Edits to a nanobody modelled against a DUF2158 domain-containing protein

The starting design is a 117-residue nanobody that sits against the β-strands of a DUF2158 domain-containing protein from Paracoccaceae. All structures and binding effects described here are inferred by computation, and none has been observed experimentally. Residues are numbered sequentially along each chain, without an antibody numbering scheme.

Target sequence: MSNATGISVGDVVRLKSGGPAMTVESVISGDVVTCIWFSEERKFNTFFVTSTLTTATAEAVDDKDKRTMP

Starting design: EVQLVESGGGLVQTGGSLRLSCTASGSISSFFAIGWYRQVPGTQYELVAGIFSSGYTAYEDSVKGRFTISRDNAKNTLYLQMNSLKPEDTGMYYCAGVSASLDSQSWGQGTQVTVSS

Modelled complex:
Amino acid sequence: MSNATGISVGDVVRLKSGGPAMTVESVISGDVVTCIWFSEERKFNTFFVTSTLTTATAEAVDDKDKRTMP
Amino acid sequence: EVQLVESGGGLVQTGGSLRLSCTASGSISSFFAIGWYRQVPGTQYELVAGIFSSGYTAYEDSVKGRFTISRDNAKNTLYLQMNSLKPEDTGMYYCAGVSASLDSQSWGQGTQVTVSS
């Protein structure tokens, strides 16, 4: 089973056209995954073509200036 | 919310065929994606076959070549033709779809498929 976009179970993704952030639940085929997401405390689940998804795990991070940990 | 009602389940012998129907109370083409899920005893729901609004189809590997998903937009009905049935296909089959805005999901009540050896 291959993933054309490098999307794996557990990745946080969203549709390239917009929409909620979702978590990849399973890989159905080389180009289809199931995802879960929540809206107003409700769990949703459906399948997506991986080429319509983009990863959301790499948020814009300016630098580590917020690292003032004790 | 669009209502979904399944029918066509039943008892069939190994090697037999069944056709499931899922009739929607609204436009079936308005779903982002709609498909058939099954719950085999002792497992969680698994996608069996699905169809996107575009008409693109997806199948679980274990049913590929044996099951065919299709839809009739004029009748607002989704079909699953199941051929060469095996005892492993036994389970409750649900029709479910998610709206195009991804903020509404509909599930049917389920229809039982039982495949005897």
């Amino acid at each position: 089973m291959s993933n054309a976009t490098g999307i794996s179970v557990g990745d946080v993704v969203r549709l390239k056209s917009g929409g909620p952030a979702m978590t990849v639940e399973s890989v159905i085929s080389g180009d289809v995954v199931t995802c879960i997401w929540f809206s107003e405390e409700r769990k949703f689940n459906t399948f997506f073509v991986t080429s319509t998804l983009t990863t959301a795990t790499a948020e814009a991070v300016d630098d580590k200036d917020k690292r003032t940990m004790p | 919310e669009v209502q979904l009602v399944e029918s066509g389940g039943g008892l069939v012998q190994t090697g037999g065929s069944l056709r499931l129907s899922c009739t929607a109370s609204g436009s079936i083409s308005s779903f982002f994606a709609i498909g058939w899920y099954r719950q085999v005893p002792g497992t969680q729901y698994e996608l069996v076959a699905g169809i996107f609004s575009s008409g693109y189809t997806a199948y679980e590997d274990s049913v590929k070549g044996r099951f065919t998903i299709s839809r009739d937009n004029a009748k607002n009905t989704l079909y699953l033709q199941m051929n060469s049935l095996k005892p492993e296909d036994t389970g409750m089959y649900y029709c479910a779809g998610v709206s195009a805005s991804l903020d509404s999901q509909s599930w049917g009540q389920g229809t039982q498929v039982t495949v005897s050896s």

The interface is largely nonpolar. In CDR1, Phe32 lies against target Leu15, Thr46 and Phe48. Binder Ala33, framework Leu47 and CDR2 Phe52 gather around target Phe47, while binder Tyr56 hydrogen-bonds to target Asp31. In CDR3, Val98 and Leu102 meet target Trp37, and Gln105 rests on target Phe44. Each round edits the best design so far, called the reference, which is initially the starting design.

Round 1. With F32T, G35A and Y56N, predicted binding is about unchanged. The small Thr32 only grazes target Phe48, and Asn56 no longer holds target Asp31 or Val49. However, the added methyl of Ala35 meets target Phe47, and framework Tyr37 gains a hydrogen bond to the backbone of target Asn45. Gains and losses may cancel, and the reference stays.

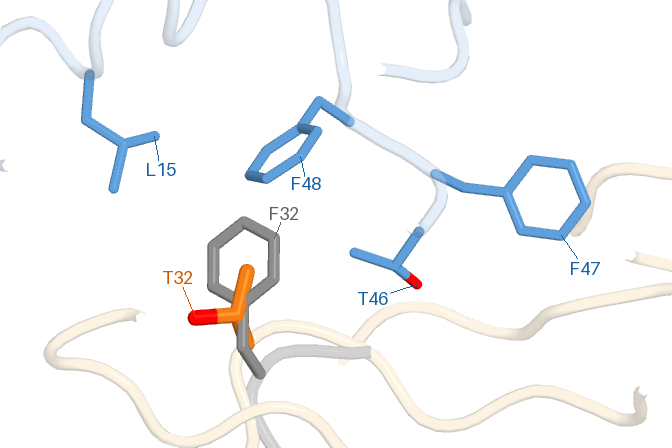
F32T near target Leu15, Thr46, Phe47 and Phe48, with the old side chain gray, the new one orange and target residues blue. These views use one predicted model apiece and draw its polar contacts as dashes; some don't hold up in repeat predictions, and the text doesn't count them.

Round 2. I34P, A58W and S104N give a poorer predicted binder, with no reliable placement on the target. Ala58 lies against target Val32 in the reference, where tryptophan may not fit. Proline at 34 also removes a backbone NH and could disturb the fold supporting CDR1. None of the edits is kept.

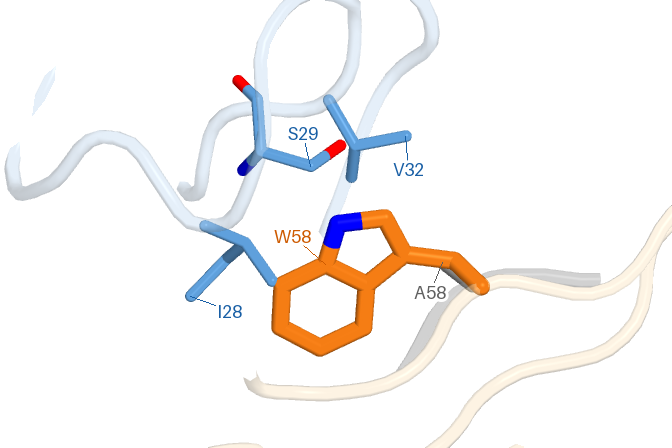
A58W laid onto the reference pose, beside target Ile28, Ser29 and Val32.

Round 3. The variant with F32I, Y56N and S104G is predicted to bind worse. Its position on the target is uncertain, so new contacts cannot be read. It gives up the same aromatic rings as round 1 but lacks Ala35, and glycine may loosen CDR3. The cause is unresolved.

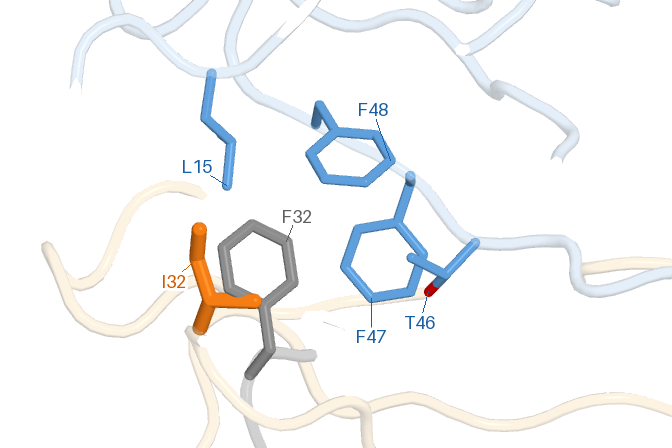
F32I with target Leu15, Thr46, Phe47 and Phe48.

Round 4. G35I, G50L and L102R make the design far less likely to bind, by the model. No dependable pose emerges. Both glycines lie at the edge of target Phe47, where there may be room for a methyl, as at 35 in round 1, but little more. Arg102 also puts a charge where leucine covers nonpolar target Pro20 and Trp37.

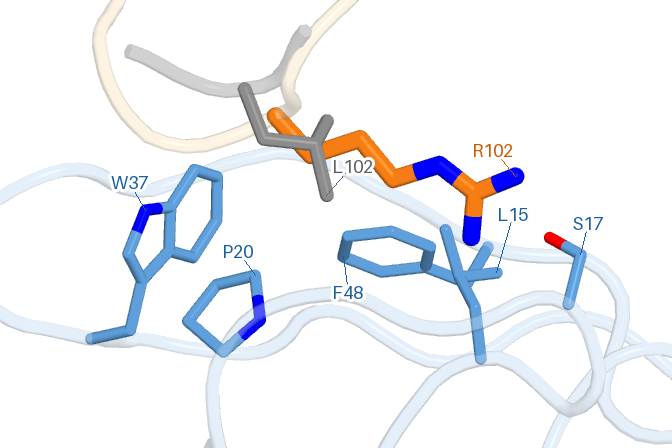
L102R laid onto the reference pose, near target Leu15, Pro20, Trp37 and Phe48.

Round 5. After I51Y, S104V and Q105M, the modelled interface deteriorates and the binder has no settled position. Gln105 in the reference both covers target Phe44 and hydrogen-bonds to the backbone of target Asn45, and methionine lacks its polar amide. Tyrosine at 51 could also crowd the base of CDR2.

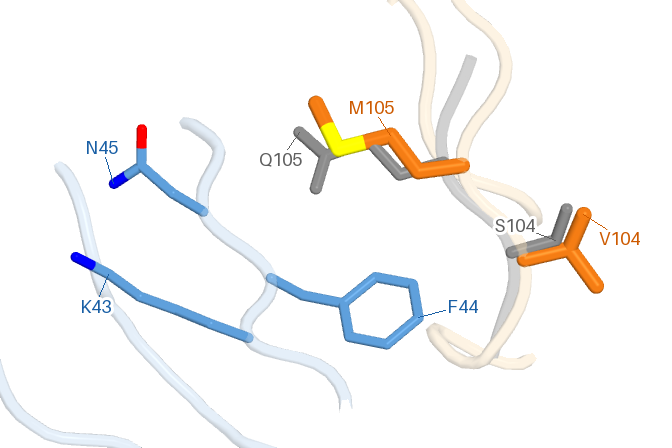
Q105M and S104V beside target Lys43, Phe44 and Asn45.

Round 6. Y59F and V98Y leave the design about as likely to bind, by the model. Tyr98 keeps valine's contacts with target Trp37 and Thr46 and extends to Phe44, while Phe59 stays peripheral. Binder Leu102, however, loses its contact with target Pro20 and its backbone hydrogen bond to Trp37. The larger ring appears to trade one CDR3 interaction for another, and the reference stands.

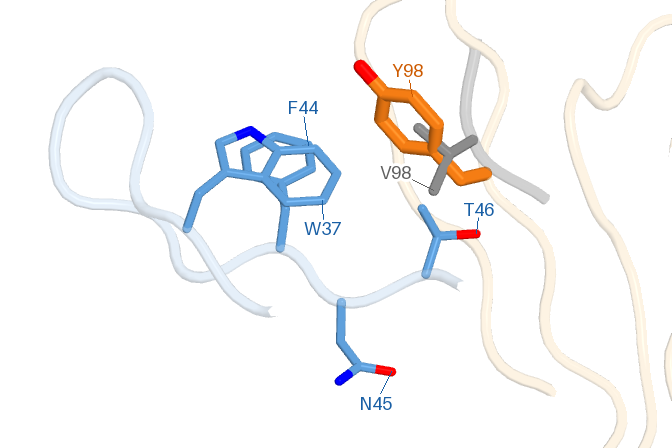
V98Y among target Trp37, Phe44, Asn45 and Thr46.

Round 7. Combining G50L with S104W yields a poorer predicted binder, for which the model finds no convincing pose. Both edits add bulk where the reference only brushes a target ring, Phe47 for Gly50 and Phe44 for Ser104. Together with round 4, this suggests limited room at 50, although leucine there is never tested alone.

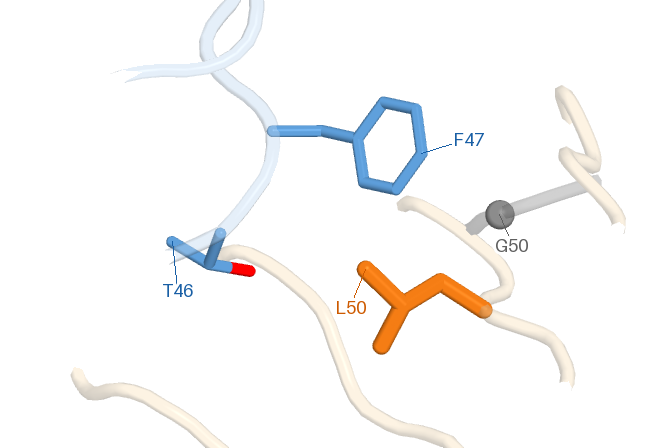
G50L next to target Thr46 and Phe47.

Round 8. F32Y and F52L make no appreciable difference to predicted binding. Tyr32 still covers target Leu15 and Phe48, though not Thr46. Leu52 retains only target Phe47, which binder Ala58 now also meets. An aromatic ring at 52 thus seems dispensable, but the edits are not adopted.

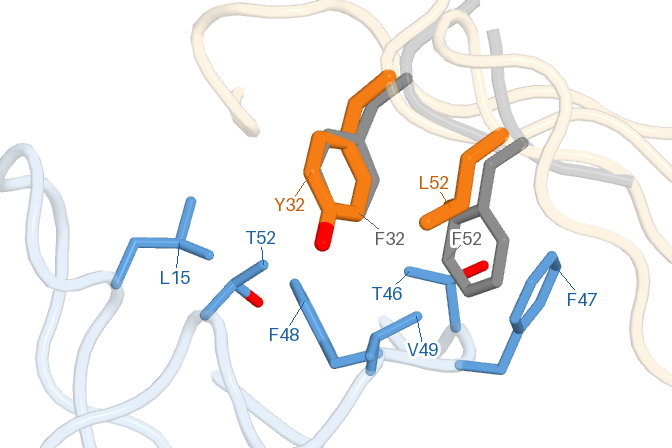
F32Y and F52L with target Leu15, Thr46, Phe47, Phe48 and Val49.

Round 9. Y59P with S104M is predicted to bind about as well as the reference, which is retained. Pro59 sits more closely against target Ile28 than tyrosine does, and Met104, like serine, only skims target Phe44. Both sites appear marginal, and a larger side chain at 104 is evidently not always harmful.

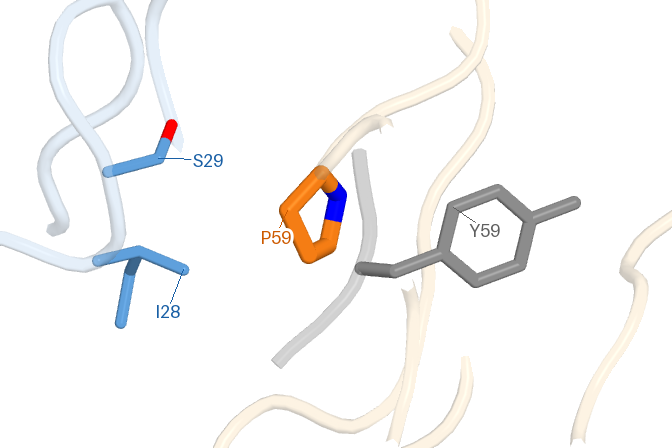
Y59P beside target Ile28 and Ser29.

Round 10. With F52I and Y56R, the modelled interface improves greatly. Arg56 replaces tyrosine's hydrogen bond to target Asp31 with a salt bridge and still lies along target Val49. The more compact Ile52 keeps target Phe47 and Phe48 while releasing Val49. Elsewhere, binder Ala33 and Leu47 gain target Thr46, and binder Tyr37 bonds to the backbone of target Asn45. Charge pairing at the edge of a nonpolar patch is a plausible source of the gain, but the edits are not separated. This variant becomes the reference.

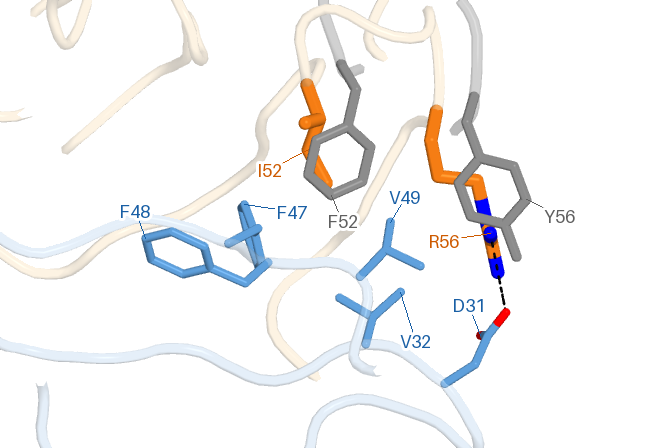
F52I and Y56R with target Asp31, Val32, Phe47, Phe48 and Val49.

Round 11. I52R, R56S and V98L produce a much poorer predicted binder that cannot be placed with confidence. Serine cannot form the salt bridge to target Asp31, and Arg52 brings a charge to the site facing target Phe47 and Phe48. The positive charge seems useful only where it has a partner, though Leu98 may also contribute to the loss.

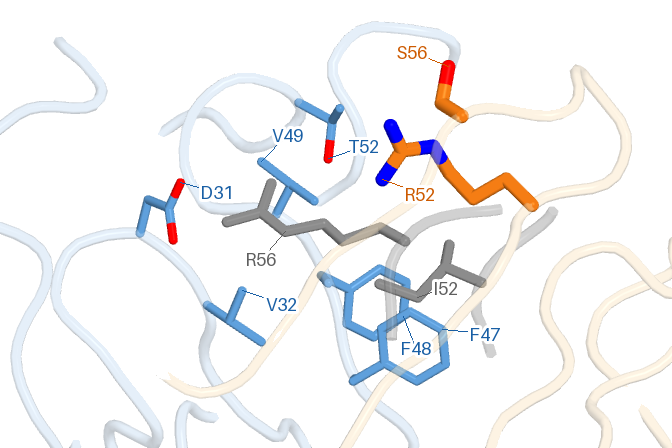
I52R and R56S near target Asp31, Phe47, Phe48 and Val49.

Round 12. The pair F32W and S104P is less likely to bind, by the model. Despite its size, Trp32 holds only target Leu15, losing Thr46 and Phe48. Pro104 gains target Ser39 and Phe44, but neighbouring binder Gln105 comes off Phe44, and binder Lys64 loses a hydrogen bond to the backbone of target Ile28. The new contacts apparently fail to replace the established ones.

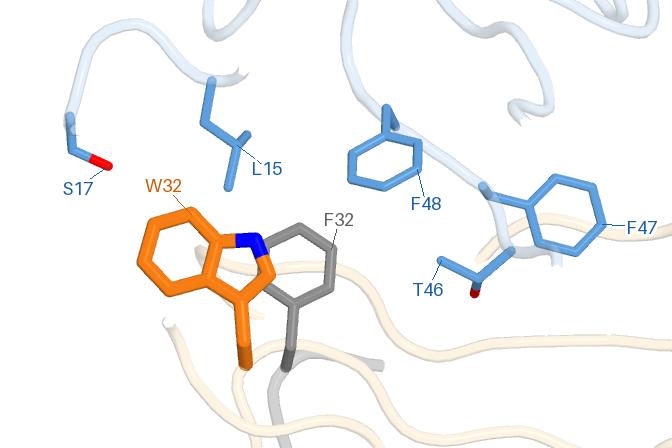
F32W with target Leu15, Ser17, Thr46, Phe47 and Phe48.

Round 13. A33Y, Y59L and S99D give a better predicted binder. Tyr33 spans target Thr46 and Phe47, whereas alanine reaches only Thr46. Binder Phe32 and Val98 give up that threonine, Val98 settles on target Phe44, and Gln105 gains a hydrogen bond to the backbone of target Lys43. Leu59 remains peripheral and Asp99 has no lasting contact, so Tyr33 is the likeliest contributor, though it is not isolated. All three edits pass into the new reference.

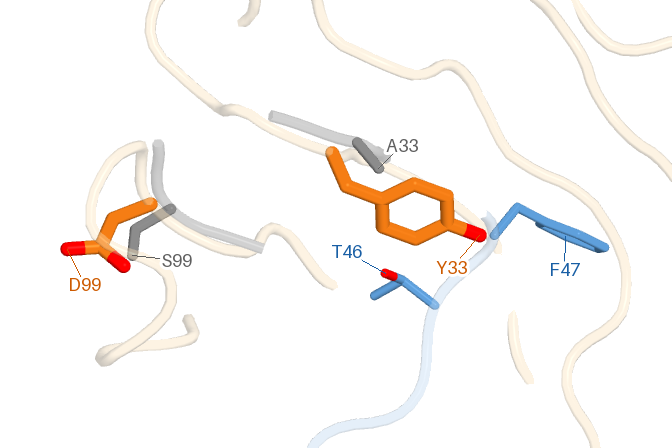
A33Y and S99D, shown with target Thr46 and Phe47.

Round 14. Introducing S54N and S101N leaves the modelled interface essentially level. Position 54 in CDR2 stays clear of the target, and position 101 in CDR3 just brushes target Pro20 with either side chain. These mild polar exchanges find no new partner and are not kept.

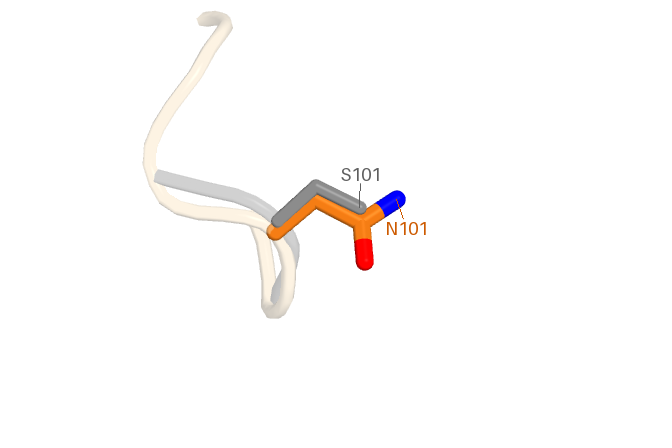
S101N, with no target residue close enough to be drawn.

Round 15. A design carrying V98F, A100E and S101N is predicted to bind worse. Phe98 adds target Trp37 to valine's Phe44 contact, Asn101 hydrogen-bonds to target Ser17, and Glu100 grazes target Leu15 and Ser17. In CDR1, however, Phe32 leaves target Leu15 and Phe48, and Tyr33 moves from target Phe47 to Phe48. The CDR3 gains seem to come at the expense of CDR1.

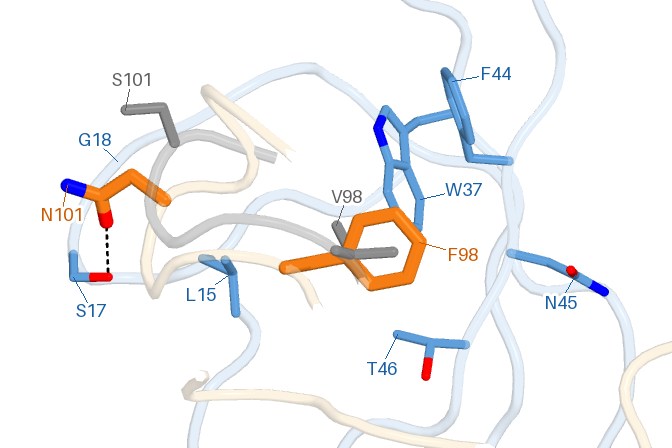
V98F and S101N with target Leu15, Ser17, Trp37, Phe44 and Thr46.

Round 16. With only V98F and S101N, the modelled interface again deteriorates. Phe98 covers target Trp37 and Phe44, Asn101 makes only glancing contacts, and CDR1 suffers the same losses, so Glu100 is not needed for the decline. Since Asn101 is tolerated in round 14, suspicion falls on Phe98.

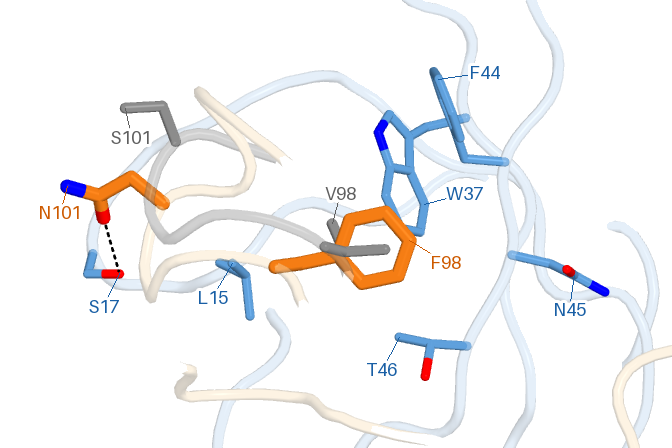
V98F and S101N near target Ser17, Trp37, Phe44 and Thr46.

Round 17. V98F paired with A100E is likewise a poorer predicted binder. Glu100 finds no positive partner near target Leu15 and Ser17, and binder Phe32 and Tyr33 shift as before, now without Asn101. Phe98 is the common element. Tyr98 is tolerated alongside Ala33 in round 6, so a ring at 98 may compete for space with the larger Tyr33.

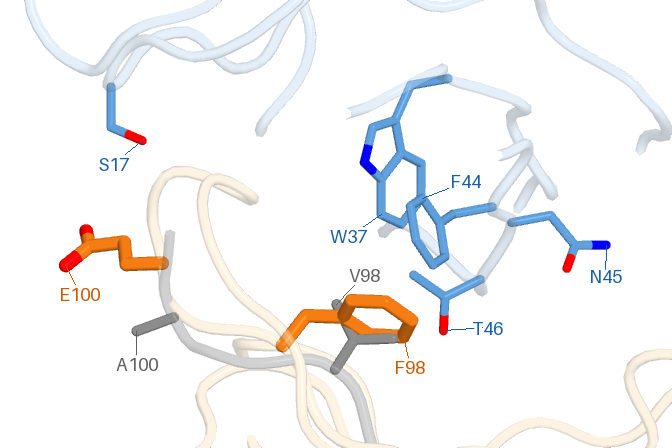
V98F and A100E with target Ser17, Trp37, Phe44 and Thr46.

Round 18. Y33S and L102F are predicted to make binding much worse. Locally little seems lost: Ser33 hydrogen-bonds to target Thr46 and still touches Phe47, and Phe102 preserves leucine's contacts, including the backbone bond to target Trp37. The binder as a whole shifts, however. Framework Tyr37 loses its bond to the backbone of target Asn45, and framework Leu47 leaves target Thr34 and Thr46. New contacts, including binder Arg56 with target Ser51, apparently do not compensate. Either edit could drive the shift.

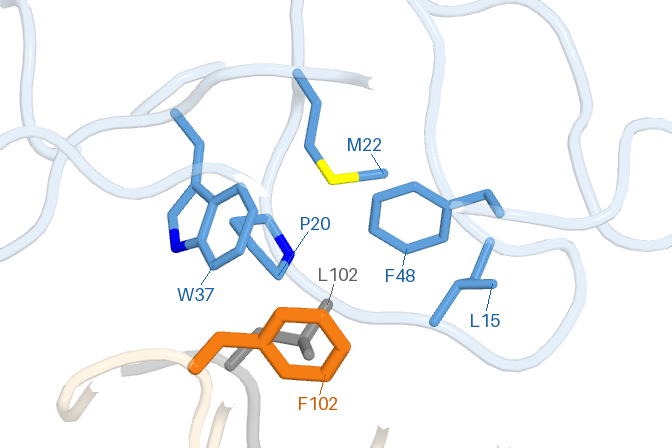
L102F among target Leu15, Pro20, Met22, Trp37 and Phe48.

Round 19. T57P with V98F leaves the design less likely to bind, by the model. Position 57 in CDR2 has no stable target contact before or after. Phe98 spreads over target Trp37, Phe44 and Thr46, but binder Gln105 loses its hydrogen bond to the backbone of target Lys43. The CDR1 losses do not recur, so Phe98 may disturb different neighbours in different variants, and an effect of proline cannot be excluded.

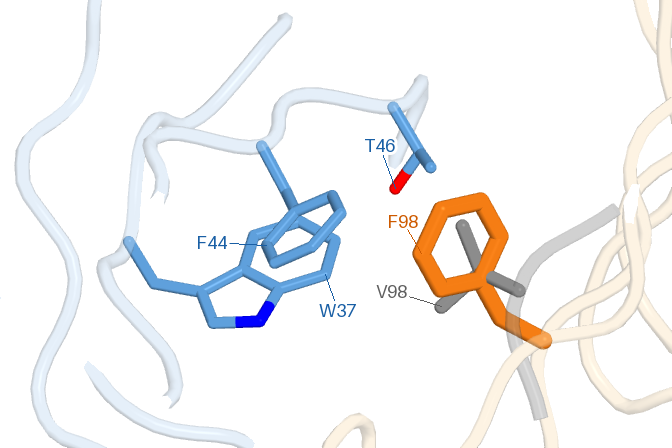
V98F with target Trp37, Phe44 and Thr46.

The best design overall is that of round 13, carrying A33Y, F52I, Y56R, Y59L and S99D. It is predicted to bind far better than the starting design, although confidence in its modelled interface is only moderate.

Final design: EVQLVESGGGLVQTGGSLRLSCTASGSISSFFYIGWYRQVPGTQYELVAGIISSGRTALEDSVKGRFTISRDNAKNTLYLQMNSLKPEDTGMYYCAGVDASLDSQSWGQGTQVTVSS

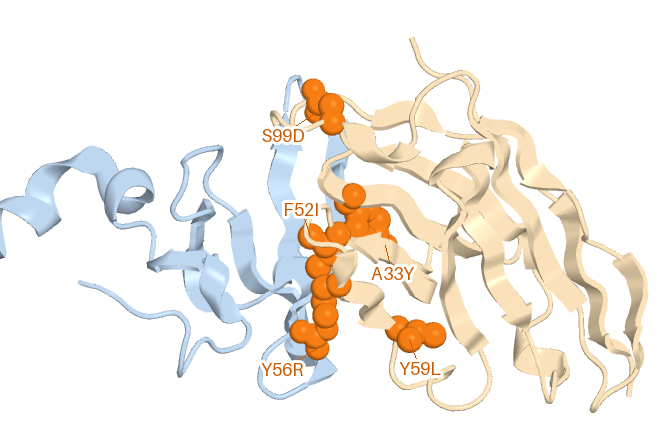
The whole final complex, with the target pale blue, the binder pale orange and side chains that differ from the start as orange spheres.

For this target, the predictions favor nonpolar cover of the strand around its Thr46, Phe47 and Phe48, supplied by binder Phe32, Tyr33, Leu47 and Ile52. At the edge of that patch they favor arginine at binder position 56, paired with target Asp31. In CDR3, they favor a compact valine at 98 against target Phe44, and leucine at 102 against target Leu15, Pro20, Trp37 and Phe48. Hydrogen bonds secure this arrangement, from binder Tyr37 and Gln105 to the backbone of target Asn45 and Lys43, and from the backbone of binder Leu102 and Asp103 to target Trp37 and Arg42. Binder positions 54, 59 and 101 appear permissive.

The clearest feature to avoid is phenylalanine at 98 alongside Tyr33. More tentatively, since the edits come in groups, the predictions disfavor charge at 52 or 102, tryptophan at 32 or 58, and large side chains at 35 and 50. Extra contact at one site appears to help only when the neighbouring packing and hydrogen bonds largely survive.